Designing an antibody Fv against VapC 2

The target is the probable ribonuclease VapC 2 from Alphaproteobacteria: MVSDSALLDTNIIVDYLNSVPEGREEFERYGNPCISIVTWMEVLVGVPPHLAAATREFLNALNIVALDDAVAERAVALRQRHKMKLPE

The starting Fv, numbered sequentially along each chain, is: VH: QVQLLQGGAGLLKPSETLSLTCAVYGGSVGAYYWSWIRQPPGKGLEWIGEIAFLGHRNYNPSLESRISISVDTSKNQVFLRVRFVTAADTAVYFCSGGRFVGKVVAGLGIWGQGTMVTVSS VL: DIVMTQSPLSLPVTPGEPASISCRSSQSLLDSNGNTWLVWYLQKPGQAPHLLIYLASKRFSGVPGRFSGSGSGTDFTLKISRVEVEDVGVYYCMQMQGESPTFGQGTKLEIK

All structures and changes in binding described here are computed predictions, not experimental observations.

The first design makes the heavy-chain mutation R99Q in CDR-H3, where Arg99 lies against target Asn18 and hydrogen-bonds to its backbone. The change is expected to help, and this design becomes the current lead. Gln99 only grazes Asn18, but heavy-chain Ser28 and Tyr32 now reach the target around Ser19. The shorter, neutral side chain may let CDR-H1 settle closer.

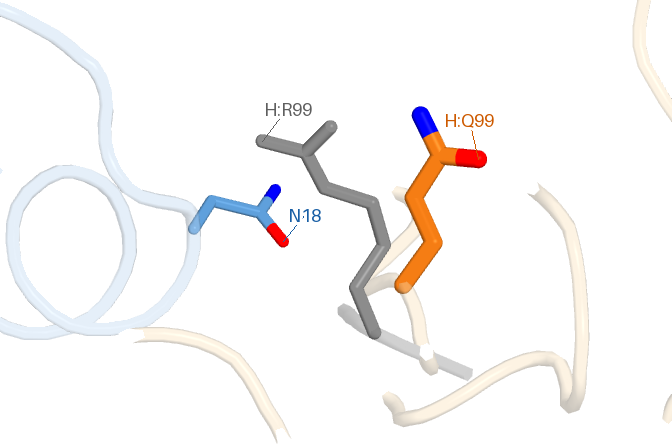
Heavy-chain R99Q beside target Asn18, with the old side chain in gray, the new one in orange and the target in blue. Each close-up shows one of several predicted models, with close polar atoms joined by dashes; the description keeps to bonds found in a majority of the models.

Next comes heavy-chain L54F + light-chain G98L. Leu54, in CDR-H2, rests on target Glu57 and Phe58, while Gly98, in CDR-L3, skims target His50. The pair is expected to hurt and is dropped. Phe54 keeps Phe58 but trades Glu57 for Tyr16 and Leu17, and Leu98 makes little contact. Added bulk at either site may shift the fit.

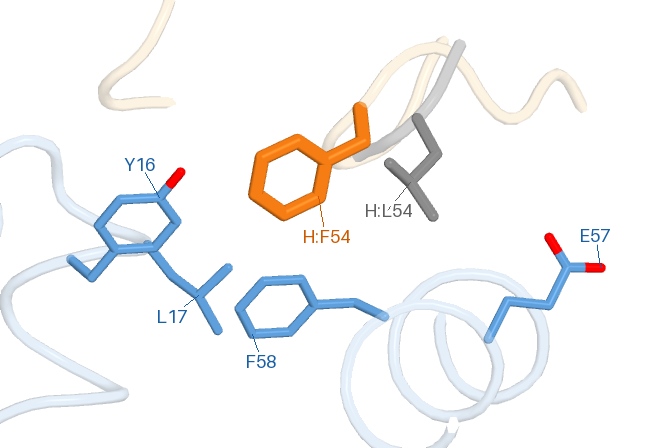
Heavy-chain L54F with target Tyr16, Leu17, Glu57 and Phe58.

In heavy-chain H56I + light-chain W37L, the old His56 touches target Ala54 and hydrogen-bonds to Glu57, and Trp37 covers target Gly46 through Pro49. Predicted binding suffers, so the current lead stands. Ile56 cannot form the hydrogen bond, and Leu37 reaches only the two prolines. Either loss could be responsible.

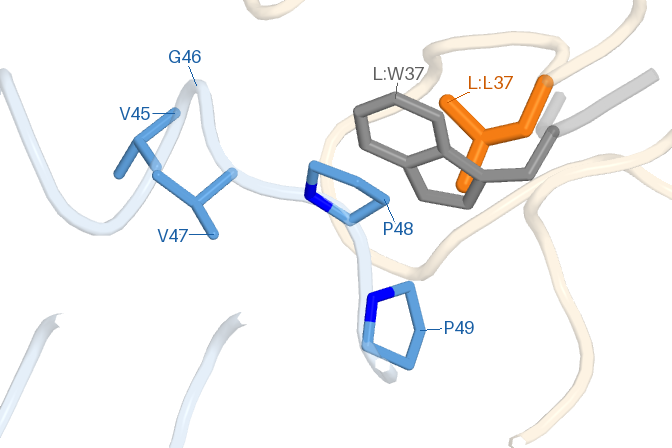
Light-chain W37L with target Val45 through Pro49.

Heavy-chain Y33W + E50H replaces a tyrosine lying against target Leu51 and a glutamate hydrogen-bonded to target His50. This too is expected to hurt and is set aside. Trp33 still meets Leu51, and the new histidine touches His50 and Leu51 without the hydrogen bond. An acid may suit the target histidine better, although the larger ring at position 33 could also matter.

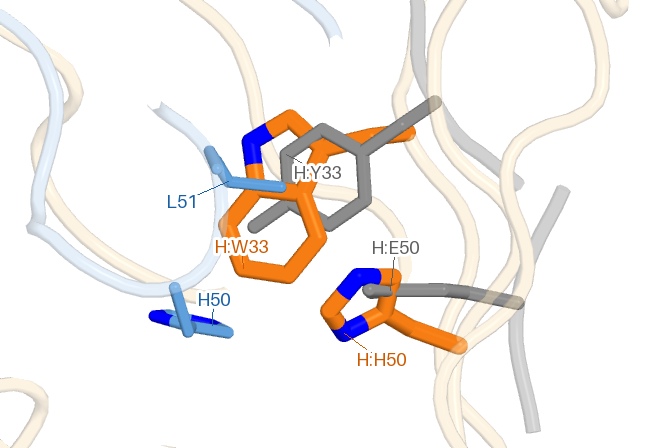
Heavy-chain Y33W + E50H with target His50 and Leu51.

The next design is heavy-chain G30S + light-chain M96E. Gly30 has no lasting target contact, and Met96 leans on target Pro48. Together the mutations are expected to help, and both enter the current lead. The Ser30 backbone bonds to target Ser19 in place of heavy-chain Ser28. Glu96 keeps Pro48 and adds a hydrogen bond to target His50. A second carboxylate at this histidine is a plausible benefit, though its share is not isolated.

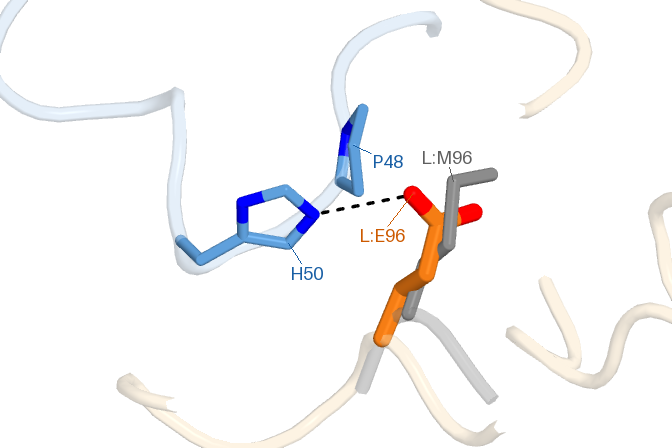
Light-chain M96E with target Pro48 and His50.

Heavy-chain Q99G + K103R alters Gln99, now against target Asn18, and Lys103, which touches target Thr10 and forms a salt bridge with Glu42. Little change is expected, and neither mutation is kept. Arg103 preserves those contacts and adds a hydrogen bond to Asn11, while Gly99 hardly reaches Asn18. The effects may cancel, or both may be small.

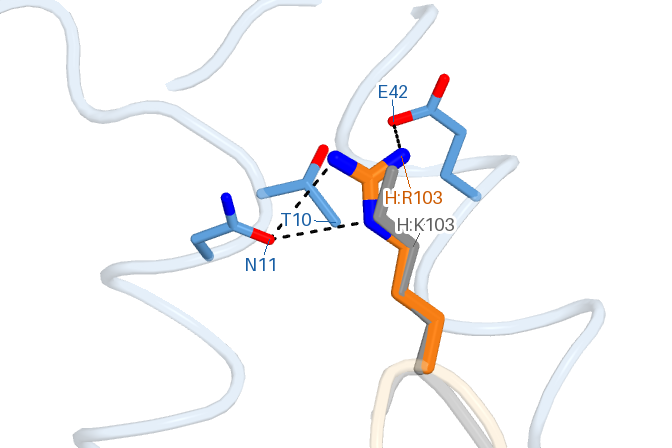
Heavy-chain K103R with target Thr10, Asn11 and Glu42.

Heavy-chain A31G + V105I follows. Ala31 brushes target Leu17 through Ser19, and Val105 lies on target Val47 and Pro48 with a backbone hydrogen bond to Gly46. This combination is expected to help and becomes the current lead. Ile105 retains these contacts and extends to Leu51, Gly31 takes over the Ser19 bond, and CDR-H2 meets more of the target helix. The extra methyl group probably fills nonpolar space, while glycine may ease the loop's approach.

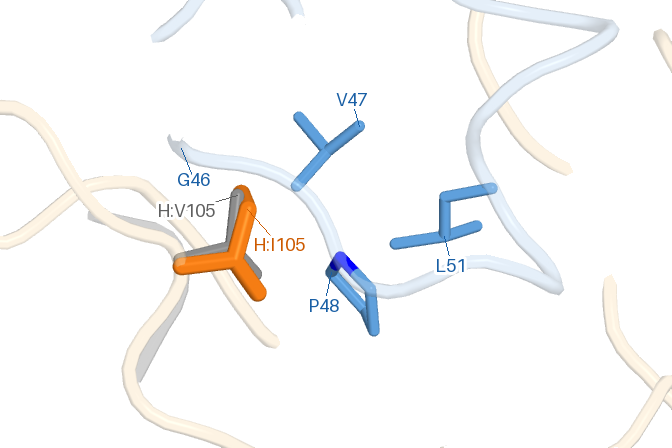
Heavy-chain V105I with target Gly46, Val47, Pro48 and Leu51.

Heavy-chain V104G + light-chain G98Y changes a valine that covers target Gly46 and the glycine near target His50. The design is expected to hurt badly and is discarded. Gly104 nearly loses Gly46, heavy-chain Ile105 leaves Leu51, and Tyr98 gains no real contact. A loosened CDR-H3, a distorted CDR-L3 or both could explain this.

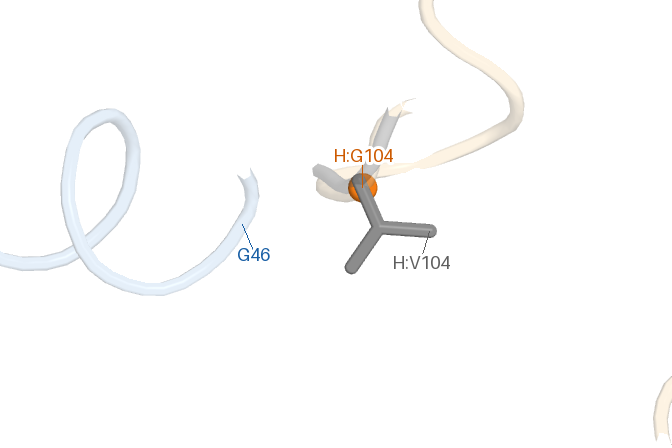
Heavy-chain V104G near target Gly46, with the old binder laid onto the new pose.

In heavy-chain S28L + L54A, Ser28 starts with only a glancing contact to target Ser19, and Leu54 sits on Glu57 and Phe58. The mutations are expected to hurt, leaving the current lead in place. Leu28 finds target Arg24, but Ala54 has no steady partner, and heavy-chain Phe53 loses target Ala54. Alanine is probably too short to cover Phe58.

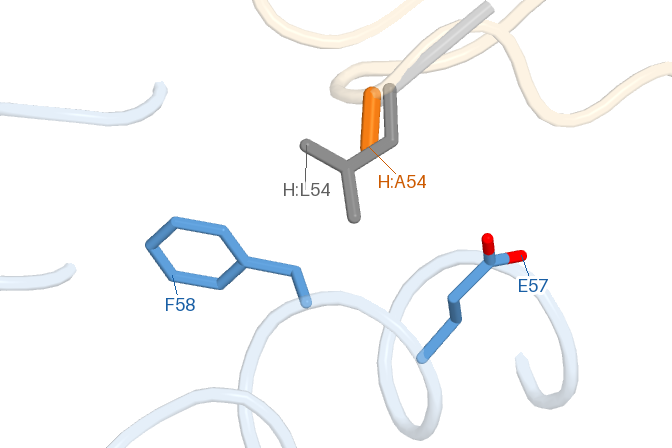
Heavy-chain L54A with target Glu57 and Phe58.

Light-chain D31E lengthens a CDR-L1 residue with no consistent target contact. It is expected to make no real difference and is not adopted. Glu31 reaches target Pro49, but a charged side chain presumably gains little from touching a proline ring.

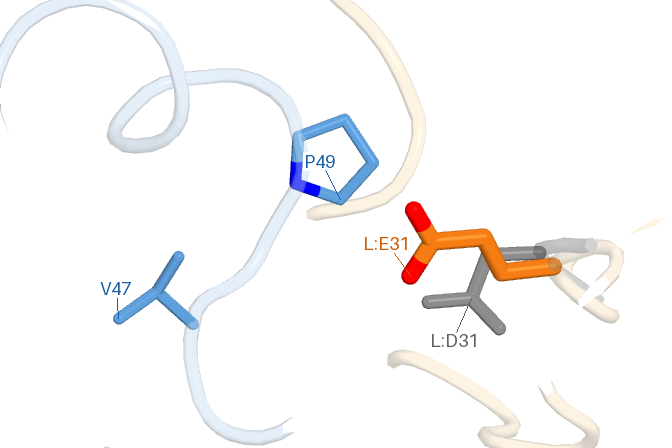
Light-chain D31E with target Val47 and Pro49.

Heavy-chain Y33H + light-chain G98S returns to the tyrosine on target Leu51 and the glycine near target His50. Predicted binding stays about level, and the current lead is retained. His33 still meets Leu51, and Ser98 remains marginal. A smaller ring and a small side chain, respectively, appear to be tolerated.

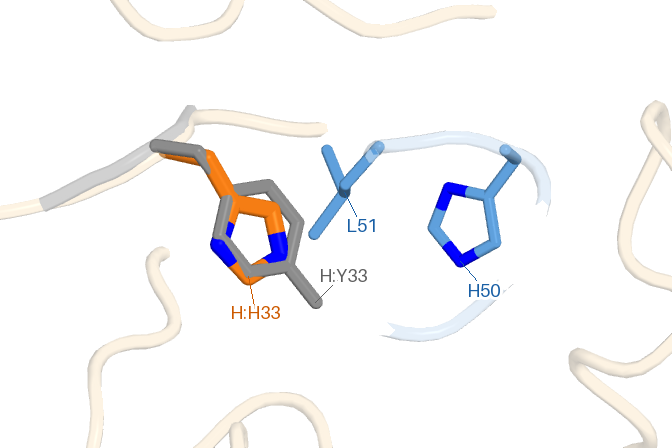
Heavy-chain Y33H with target His50 and Leu51.

Heavy-chain F100S + light-chain G98F pairs another mutation of that glycine with one at Phe100, which nestles among target Val14, Leu17 and Val47 and bonds to Asn18 through its backbone. The expected harm is large, and the design goes no further. Ser100 touches only Asn18, and Phe98 scarcely reaches His50. Uncovering the hydrophobic patch is a likely cause, but every design with a bulky light-chain residue 98 has fared poorly, so the blame may be shared.

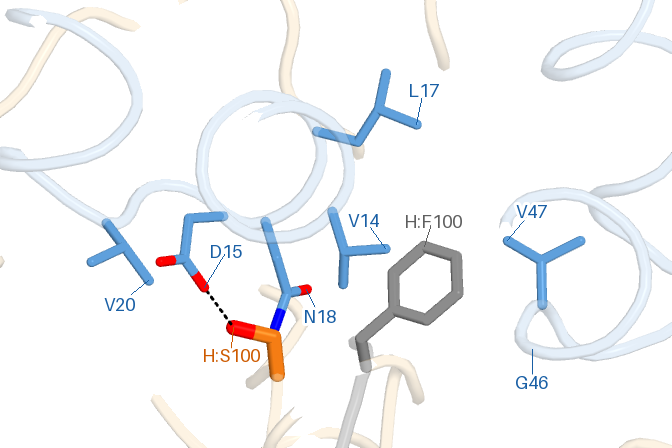
Heavy-chain F100S with target residues including Val14, Leu17, Asn18 and Val47.

Heavy-chain G31L + L54S replaces the glycine bonded to target Ser19 and the leucine on Glu57 and Phe58. These mutations are expected to hurt and are not carried forward. Leu31 touches target Tyr16 but loses the Ser19 bond. Ser54 hydrogen-bonds to Glu57 and the backbone of target Ala54 but gives up Phe58. The new polar contacts, which compete with water, may not repay these losses.

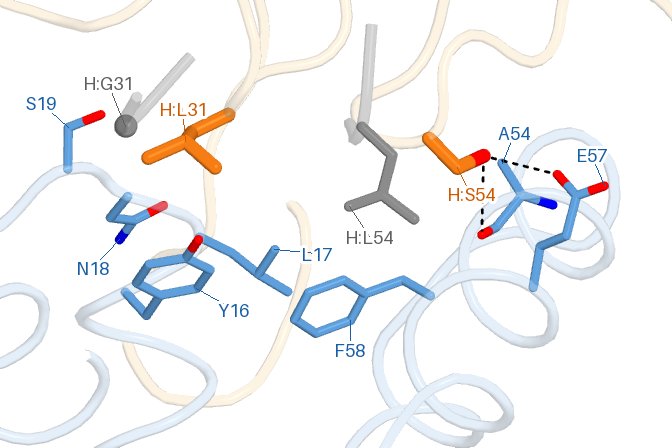
Heavy-chain G31L + L54S with target Tyr16 through Ser19, Ala54, Glu57 and Phe58.

Heavy-chain H56Y + K103R changes the histidine now against target Ala53 and Ala54, and the lysine at target Thr10 and Glu42. The pair is expected neither to help nor to hurt, so the current lead holds. Tyr56 covers the same alanines, and Arg103 again keeps the salt bridge and adds Asn11. Both seem to do much the same job as the residues they replace.

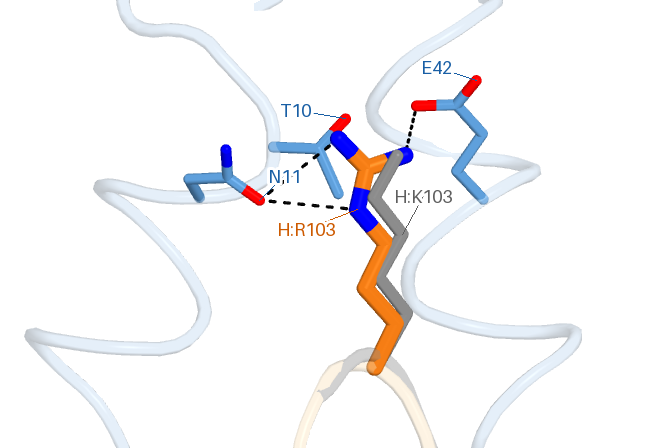
Heavy-chain K103R with target Thr10, Asn11 and Glu42.

Light-chain D31Y puts an aromatic ring in place of the aspartate that lacks a stable target contact. No appreciable change is expected, and the mutation is left out. Tyr31 meets target Pro49, and light-chain Asn33 gains a hydrogen bond to the Val45 backbone. These contacts bring no evident benefit, much as with glutamate.

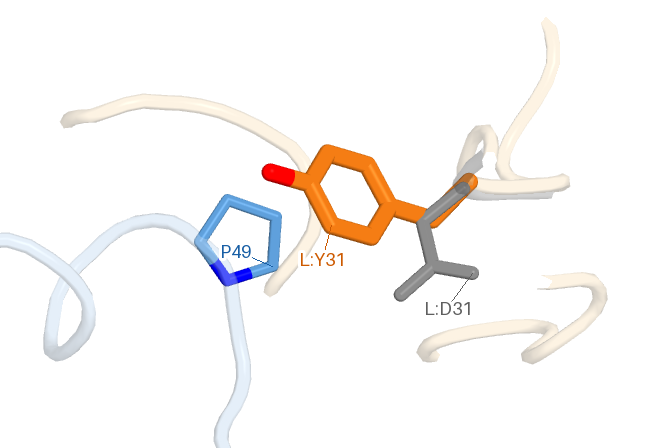
Light-chain D31Y with target Pro49.

The best design overall carries heavy-chain G30S + A31G + R99Q + V105I and light-chain M96E. Its interface is modelled with confidence, and its predicted binding is far better than that of the starting Fv.

Its sequence is: VH: QVQLLQGGAGLLKPSETLSLTCAVYGGSVSGYYWSWIRQPPGKGLEWIGEIAFLGHRNYNPSLESRISISVDTSKNQVFLRVRFVTAADTAVYFCSGGQFVGKVIAGLGIWGQGTMVTVSS VL: DIVMTQSPLSLPVTPGEPASISCRSSQSLLDSNGNTWLVWYLQKPGQAPHLLIYLASKRFSGVPGRFSGSGSGTDFTLKISRVEVEDVGVYYCMQEQGESPTFGQGTKLEIK

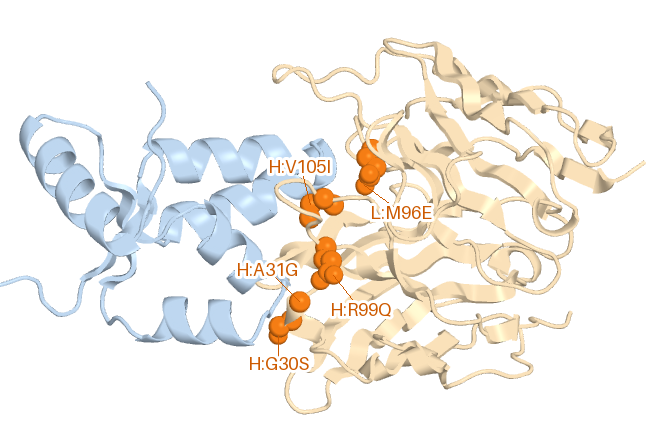
The final complex, with the target in pale blue, the binder in pale orange and the side chains that differ from the start as orange spheres.

Against this target, the predictions favor nonpolar cover from the antibody's heavy chain: Phe100 on target Val14, Leu17 and Val47, Val104 on Gly46, Ile105 on Val47, Pro48 and Leu51, and Leu54 on Phe58. Light-chain Trp37 supplies a broad ring over target Gly46 through Pro49. The preferred polar partners are glutamates at heavy-chain 50 and light-chain 96 for target His50, and lysine or arginine at heavy-chain 103 for target Glu42. Near target Asn18 and Ser19, the predictions favor glutamine over arginine at heavy-chain 99, and the best design has glycine at heavy-chain 31.

They argue against shrinking the nonpolar anchors, enlarging heavy-chain Leu54 to phenylalanine or placing a bulky residue at light-chain 98, and they show no reward for reaching target Pro49 from light-chain 31. Most of these preferences come from paired mutations, so the contribution of each position remains an inference.